A tryptophan lies among small and charged side chains in the helical part of this site on the ferrichrome-binding protein of Marinomonas mediterranea, beside strands bearing several aromatic residues. The binder is a 75-residue miniprotein. All structures and changes in binding described here are computational predictions, not experimental observations.

Target: MNISYSTSRLRVYELQEVDVASKVNRIGLSIVELLTPSVVQSLPPYFHGIDTSTKAESWLTKMLAESRLCVVESKNADDVVGFIFAYDDGSGDVNIGYLLGEQYWGIGLAGEMLSGFIEIASHVSSDNSSNGSDWNVLIGGVDNDNIASIKLLTKLGFRPRSSQGSEVASGVSYFALTL

Starting binder: MTLKENLKEVLEMIKESEKDPYYAGGPAVELTEEDYDELYSKFADYPDDYELSDEDKVKIIEAIRKILERKRKEQ

This is the structural model for those sequences.
């Protein structure tokens, strides 16, 4: 099932392989504008330094190859304002990440976006592959110093995953939401 | 950007990300050197100065997805 939903201010859709030829250049330009140092400082290193359209298109190619990538657009202006990415390996445990451009912070958009995503996630399943299964648990890894994301995930019903001390040693905590 | 430059950049990003703790539950499968060689060989016949088209980006995505899907089924 393709991911597609709307909120009061957002349109969110999973970028499909068939859409790449028509959309990748426009989305690539948006990526350069969105992946600023402030946005990426709490994200893995391969999100960093995406400051040309060529790098943005390579990043997009990687993300589409490895994850189910959702484009988050403003209903108002058709601007790309962020992304959600889901690493769906067919196990039913789905690791997610998200970002919004820094100009869209502080107005409740992240909560609005993720609330809508959670609602649709309970109806999502893996592809028709023999390894596919329904989505059962959303998992987010968050830097321990990213207080904003921790508060947001907690407010949305995510709870710290029971863990060994190794996660504390890595500086990242995992939060889970059973769907 | 040429097709081969884009392929190399994409595969280097994938290889770099395999060690990232944020994605310990991300791609479930690490690619072997044989998998990377297979990907490079799929595009080896293109001229080195061949410019990447939007349709070629789809071909690269599909090639990578097929290898990842195969590796997942081996689990």
């Amino acid at each position: 099932m393709n991911i597609s939903y709307s909120t009061s201010r957002l349109r969110v859709y999973e970028l499909q392989e068939v859409d790449v030829a028509s959309k990748v250049n426009r989305i690539g330009l948006s990526i350069v504008e969105l992946l600023t140092p402030s946005v990426v400082q709490s994200l893995p290193p391969y999100f960093h330094g995406i400051d040309t359209s060529t790098k943005a298109e390579s990043w997009l190619t990687k993300m589409l190859a490895e994850s189910r990538l959702c484009v988050v657009e403003s209903k108002n202006a058709d601007d790309v304002v962020g992304f959600i990415f889901a690493y769906d390996d067919g196990s039913g445990d789905v690791n997610i990440g998200y970002l919004l451009g820094e100009q869209y912070w502080g107005i409740g958009l992240a909560g609005e976006m993720l609330s809508g995503f959670i609602e649709i996630a309970s109806h999502v399943s893996s592809d028709n592959s023999s390894n596919g299964s329904d989505w059962n648990v959303l998992i987010g890894g968050v830097d321990n110093d990213n207080i904003a994301s921790i508060k947001l995930l907690t407010k949305l019903g995510f709870r710290p995953r029971s863990s060994q001390g190794s996660e504390v040693a890595s500086g990242v905590s995992y939060f889970a939401l059973t769907l | 950007m040429t097709l081969k430059e884009n392929l190399k950049e994409v595969l280097e990003m994938i290889k770099e990300s395999e060690k990232d703790p944020y994605y310990a539950g991300g791609p479930a499968v690490e690619l072997t050197e044989e998998d990377y060689d297979e990907l490079y060989s799929k595009f080896a016949d293109y001229p080195d100065d061949y410019e990447l088209s939007d349709e070629d980006k789809v071909k690269i995505i599909e090639a990578i997805r097929k290898i990842l899907e195969r590796k997942r089924k081996e689990q």

The binder's first helix crosses target Ser58, Trp59 and Lys62, the following loop reaches toward the strands, and its third helix runs past target Glu17, Val20 and Ala65. Mutations are always in the binder, and each variant is made from and compared with the incumbent, the best design so far.

The first variant combines Tyr23 to Pro, Asp54 to Pro and Leu68 to Arg. Tyr23 rests against target Pro44, Tyr46, Phe47 and Tyr87, Asp54 against target Ala21, and Leu68 against target Glu66. Predicted binding is improved, and all three are carried forward. Pro23 shifts to target Gly141, Val172 and Tyr174, Pro54 stays on Ala21, and Arg68 forms a salt bridge with Glu66. Pairing that acid with a positive charge plausibly helps, though no mutation can be credited individually.

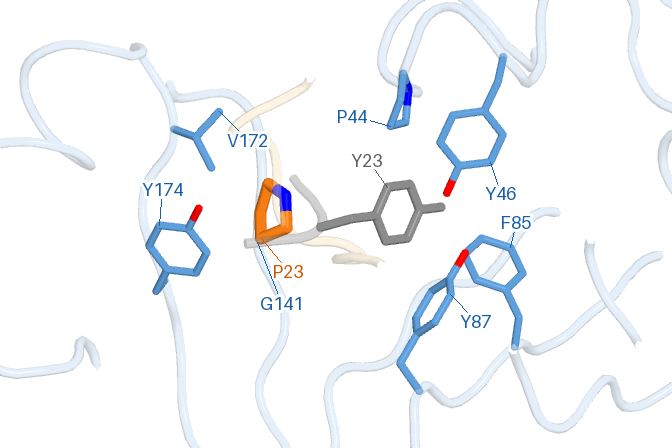
Tyr23 to Pro near target Pro44, Tyr46, Tyr87 and Tyr174, with the old side chain gray, the new one orange and target residues blue. Throughout, dashed lines are the polar contacts of just the one model drawn; the discussion ignores those that don't recur across predictions.

Glu9 to Gln alters a first-helix residue that hydrogen-bonds to target Ser58. Predicted affinity falls sharply. Gln9 keeps the bond, while binder Pro27 loses target Glu66 and binder Lys57 loses target Val24. The local contacts do not explain so large a drop.

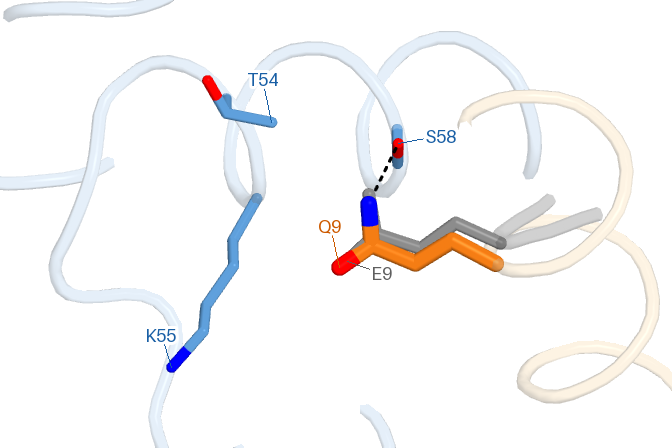
Glu9 to Gln beside target Thr54, Lys55 and Ser58.

Asn6 to Phe replaces another hydrogen-bond partner of target Ser58. The modelled interface improves, and Phe6 joins the incumbent. The ring lies across target Glu57, Ser58 and Thr61, probably burying enough surface to outweigh the lost bond.

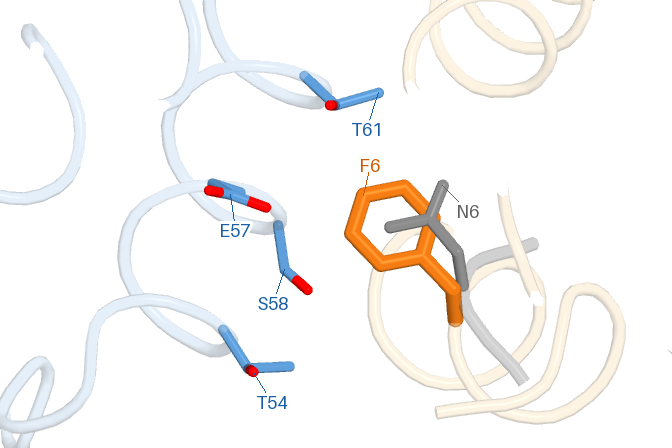
Asn6 to Phe with target Glu57, Ser58 and Thr61.

Met1 to Leu, Gly25 to Ser and Arg65 to Ile come together. Met1 touches target Thr54, and Gly25 grazes target Asn95 and Tyr174. Arg65 pairs with target Glu17, hydrogen-bonds to the target Leu64 backbone and contacts target Ala65. The set is predicted to impair binding severely, leaving no reliable placement. Isoleucine can make neither of arginine's polar interactions, a likely but unisolated cause.

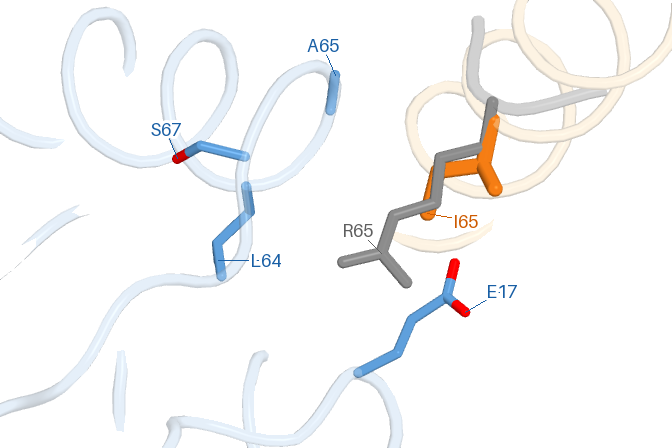
Arg65 to Ile, overlaid on the incumbent's pose, with target Glu17, Leu64 and Ala65.

Ile61 to Tyr changes a third-helix residue nestled among target Glu17, Val20, Thr61 and Leu64. The modelled interface deteriorates greatly, and the binder's position becomes uncertain. The space probably suits a compact aliphatic group better than a long ring with a hydroxyl.

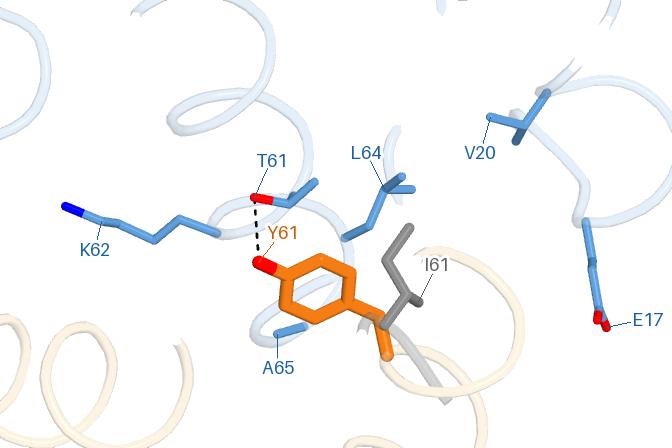
Ile61 to Tyr among target Glu17, Val20, Thr61 and Leu64.

Another variant joins Pro23 to Phe, Pro54 to His and Glu62 to His. Pro23 now only skims target residues including Tyr46, Tyr87 and Gly141, Pro54 sits on target Ala21, and Glu62 lies near the like charge of target Glu17. Predicted binding is greatly reduced, with no dependable pose. Larger rings in place of the prolines may crowd the interface or change the backbone, but the effects cannot be separated.

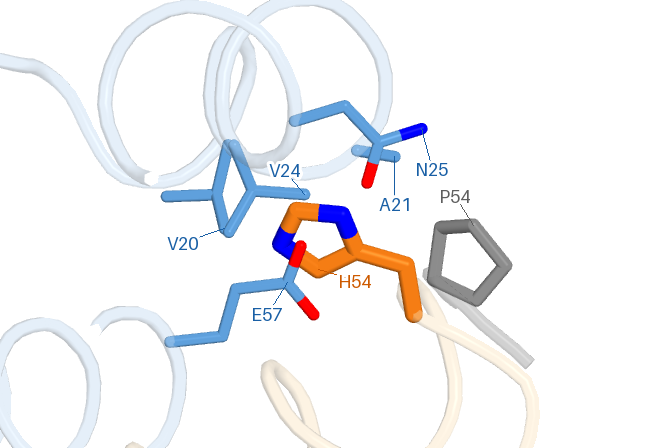
Pro54 to His, overlaid on the incumbent's pose, near target Val20, Ala21 and Val24.

Glu9 to Asp is paired with Ile14 to Lys. Glu9 bonds to target Ser58, and Ile14 leans on target Lys62 and Glu66. The pair is predicted to be very harmful, and no convincing complex emerges. Aspartate may be too short for the bond, and the new lysine may repel Lys62.

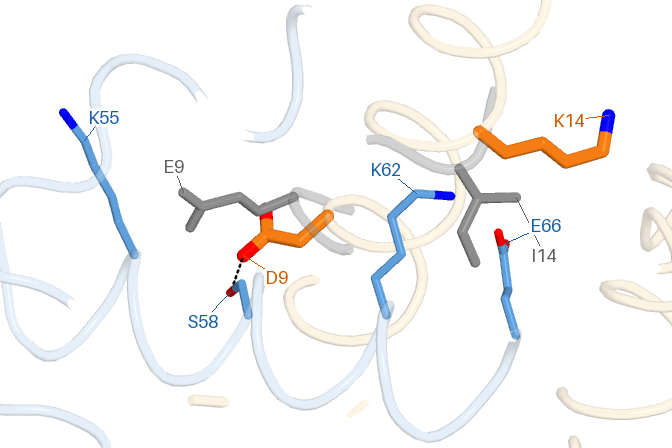
Glu9 to Asp and Ile14 to Lys with target Ser58, Lys62 and Glu66.

Glu55 to Arg reverses a charge that only brushes target Ala21. Predicted affinity falls steeply, and the binder finds no settled orientation. So light a contact does not account for this, although an acid near the start of a helix may stabilize the binder itself.

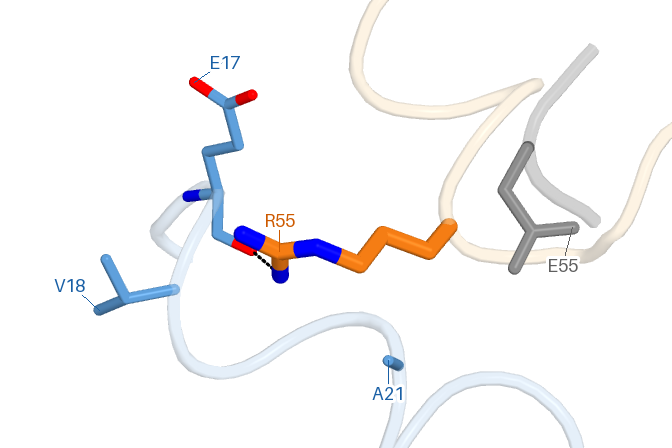
Glu55 to Arg near target Glu17, Val18 and Ala21.

Ile14 to Thr, Glu55 to Gln and Glu62 to Ile alter residues lying, respectively, on target Lys62 and Glu66, just within reach of target Ala21, and beside target Glu17. Together they are predicted to impair binding greatly, and the pose is unresolved. Any relief of repulsion at Glu17 is apparently insufficient, perhaps because position 14 loses nonpolar surface or position 55 its charge.

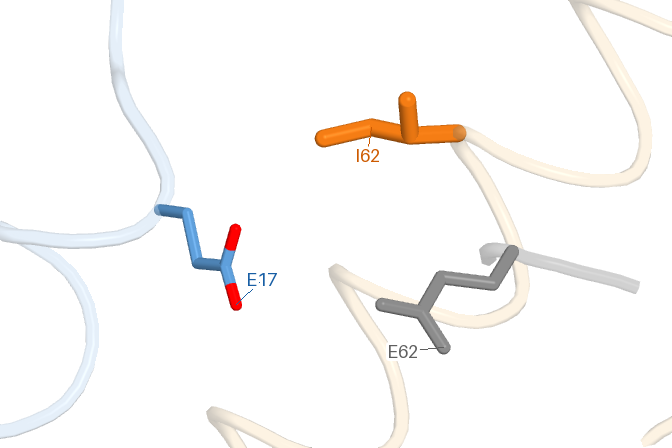
Glu62 to Ile beside target Glu17.

Ser17 to Lys accompanies Glu55 to Asp and Ile64 to Phe. Ser17 contacts target Tyr46, Glu55 lies at the edge of target Ala21, and Ile64 rests on target Ala65. The modelled interface deteriorates badly, with no trustworthy arrangement. The bulkier residues at 17 and 64 may not fit, though neither is tested alone.

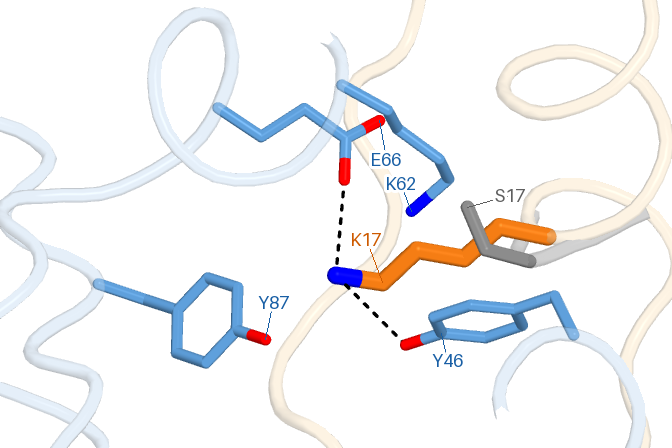
Ser17 to Lys near target Tyr46, Lys62 and Tyr87.

Phe6 to Lys exchanges the ring covering target Glu57, Ser58 and Thr61 for a flexible, charged chain. Predicted binding is much reduced, and the binder cannot be placed with confidence. The nearby acid evidently offers too little compensation, suggesting that this patch favors broad nonpolar cover.

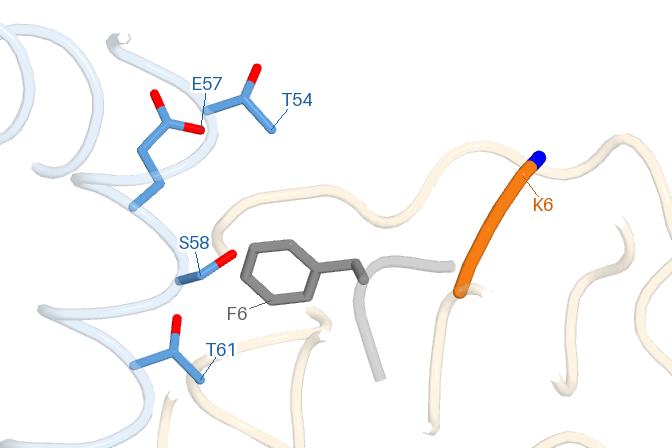
Phe6 to Lys, overlaid on the incumbent's pose, with target Glu57, Ser58 and Thr61.

Glu9 to Gln returns, now with Lys57 to Ile. Glu9 bonds to target Ser58, while Lys57 touches target Val24 and forms a salt bridge with target Glu57. Predicted affinity rises, and both mutations are kept. Gln9 retains Ser58 and adds a hydrogen bond to the target Thr54 backbone. Ile57 contacts Val24 and Glu57 without the salt bridge, binder Pro54 also reaches Val24, and binder Ile14 loses target Glu66. Better nonpolar packing around Val24 may contribute. Since Gln9 fared poorly earlier, its effect seems to depend on context, which now includes both Phe6 and Ile57.

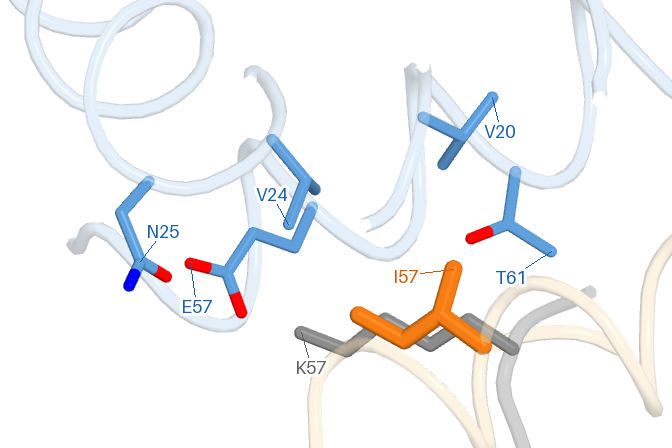
Lys57 to Ile with target Val20, Val24 and Glu57.

Phe6 to Met is combined with Val10 to Arg. Both original residues lie on target Ser58 and Thr61, and Phe6 also on target Glu57. The combination is predicted to be strongly harmful and yields no reliable pose. It removes the ring and puts a long cation where valine fitted closely, and either could be responsible.

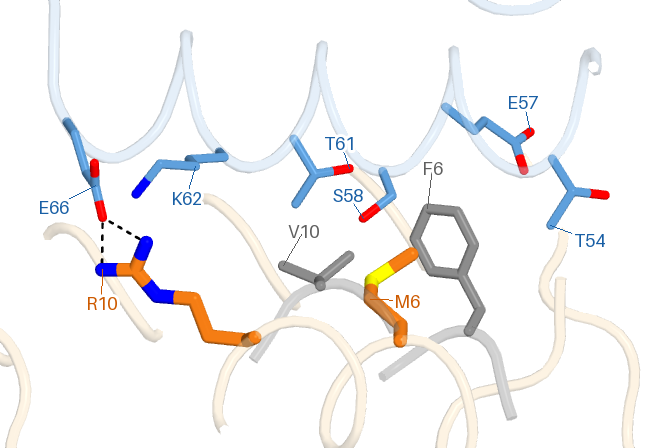
Val10 to Arg and Phe6 to Met near target Ser58, Thr61 and Lys62.

Tyr22 to Leu changes a loop residue that hydrogen-bonds to target Asp143 and touches target Val172. Predicted binding is essentially unchanged, and the incumbent stays. Leu22 makes no persistent target contact, implying that the tyrosine's interactions contribute little overall.

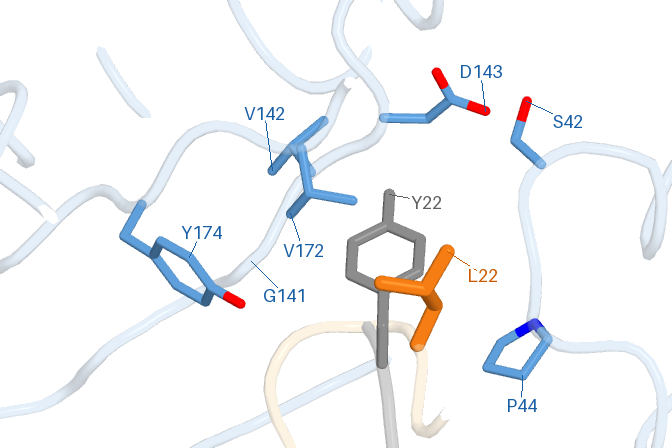
Tyr22 to Leu near target Asp143, Val172 and Tyr174.

Phe6 to Gln, Glu62 to Arg and Arg65 to Glu are made together. Phe6 covers target Glu57, Ser58 and Thr61, Glu62 neighbors target Glu17, and Arg65 engages that same acid and the target Leu64 backbone. Predicted affinity falls heavily, leaving the placement in doubt. Arg62 could in principle pair with Glu17, but losing the ring and reversing the charge at 65 probably outweigh any benefit.

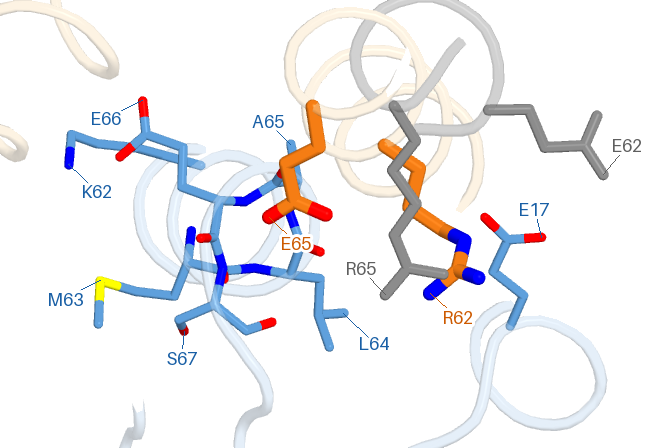
Arg65 to Glu and Glu62 to Arg, overlaid on the incumbent's pose, with target Glu17, Leu64 and Ala65.

The best design overall carries Phe6, Gln9, Pro23, Pro54, Ile57 and Arg68. It is predicted to bind far better than the starting binder, with a confidently modelled interface.

Final binder: MTLKEFLKQVLEMIKESEKDPYPAGGPAVELTEEDYDELYSKFADYPDDYELSPEDIVKIIEAIRKIRERKRKEQ

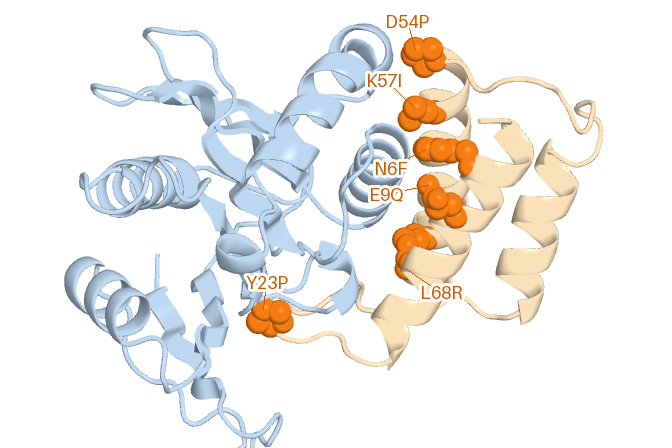
The final complex, with the target pale blue, the binder pale orange and side chains that differ from the start as orange spheres.

The predictions favor a binder that lays two helices against the target's helical face. The clearest preferences are an aromatic ring at binder position 6, over target Glu57, Ser58 and Thr61, and a compact aliphatic residue at 61, against target Val20 and Leu64. Binder Val10, Met13 and Ile14 add nonpolar cover from target Ser58 through Trp59 to Lys62. Supported only in combination are Pro23 in the loop, Pro54 and Ile57 near target Ala21 and Val24, Gln9 bonding to target Thr54 and Ser58, and arginines at 65 and 68 facing target Glu17 and Glu66.

The predictions disfavor lysine at binder position 6, tyrosine at 61, arginine at 55, and Gln9 without its accompanying changes. Every variant replacing binder Glu55 or Glu62 fares poorly, so neither light contact nor apparent repulsion marks a position as free to change, although Glu62 is never altered alone. Binder position 22, by contrast, accepts leucine at no evident predicted cost.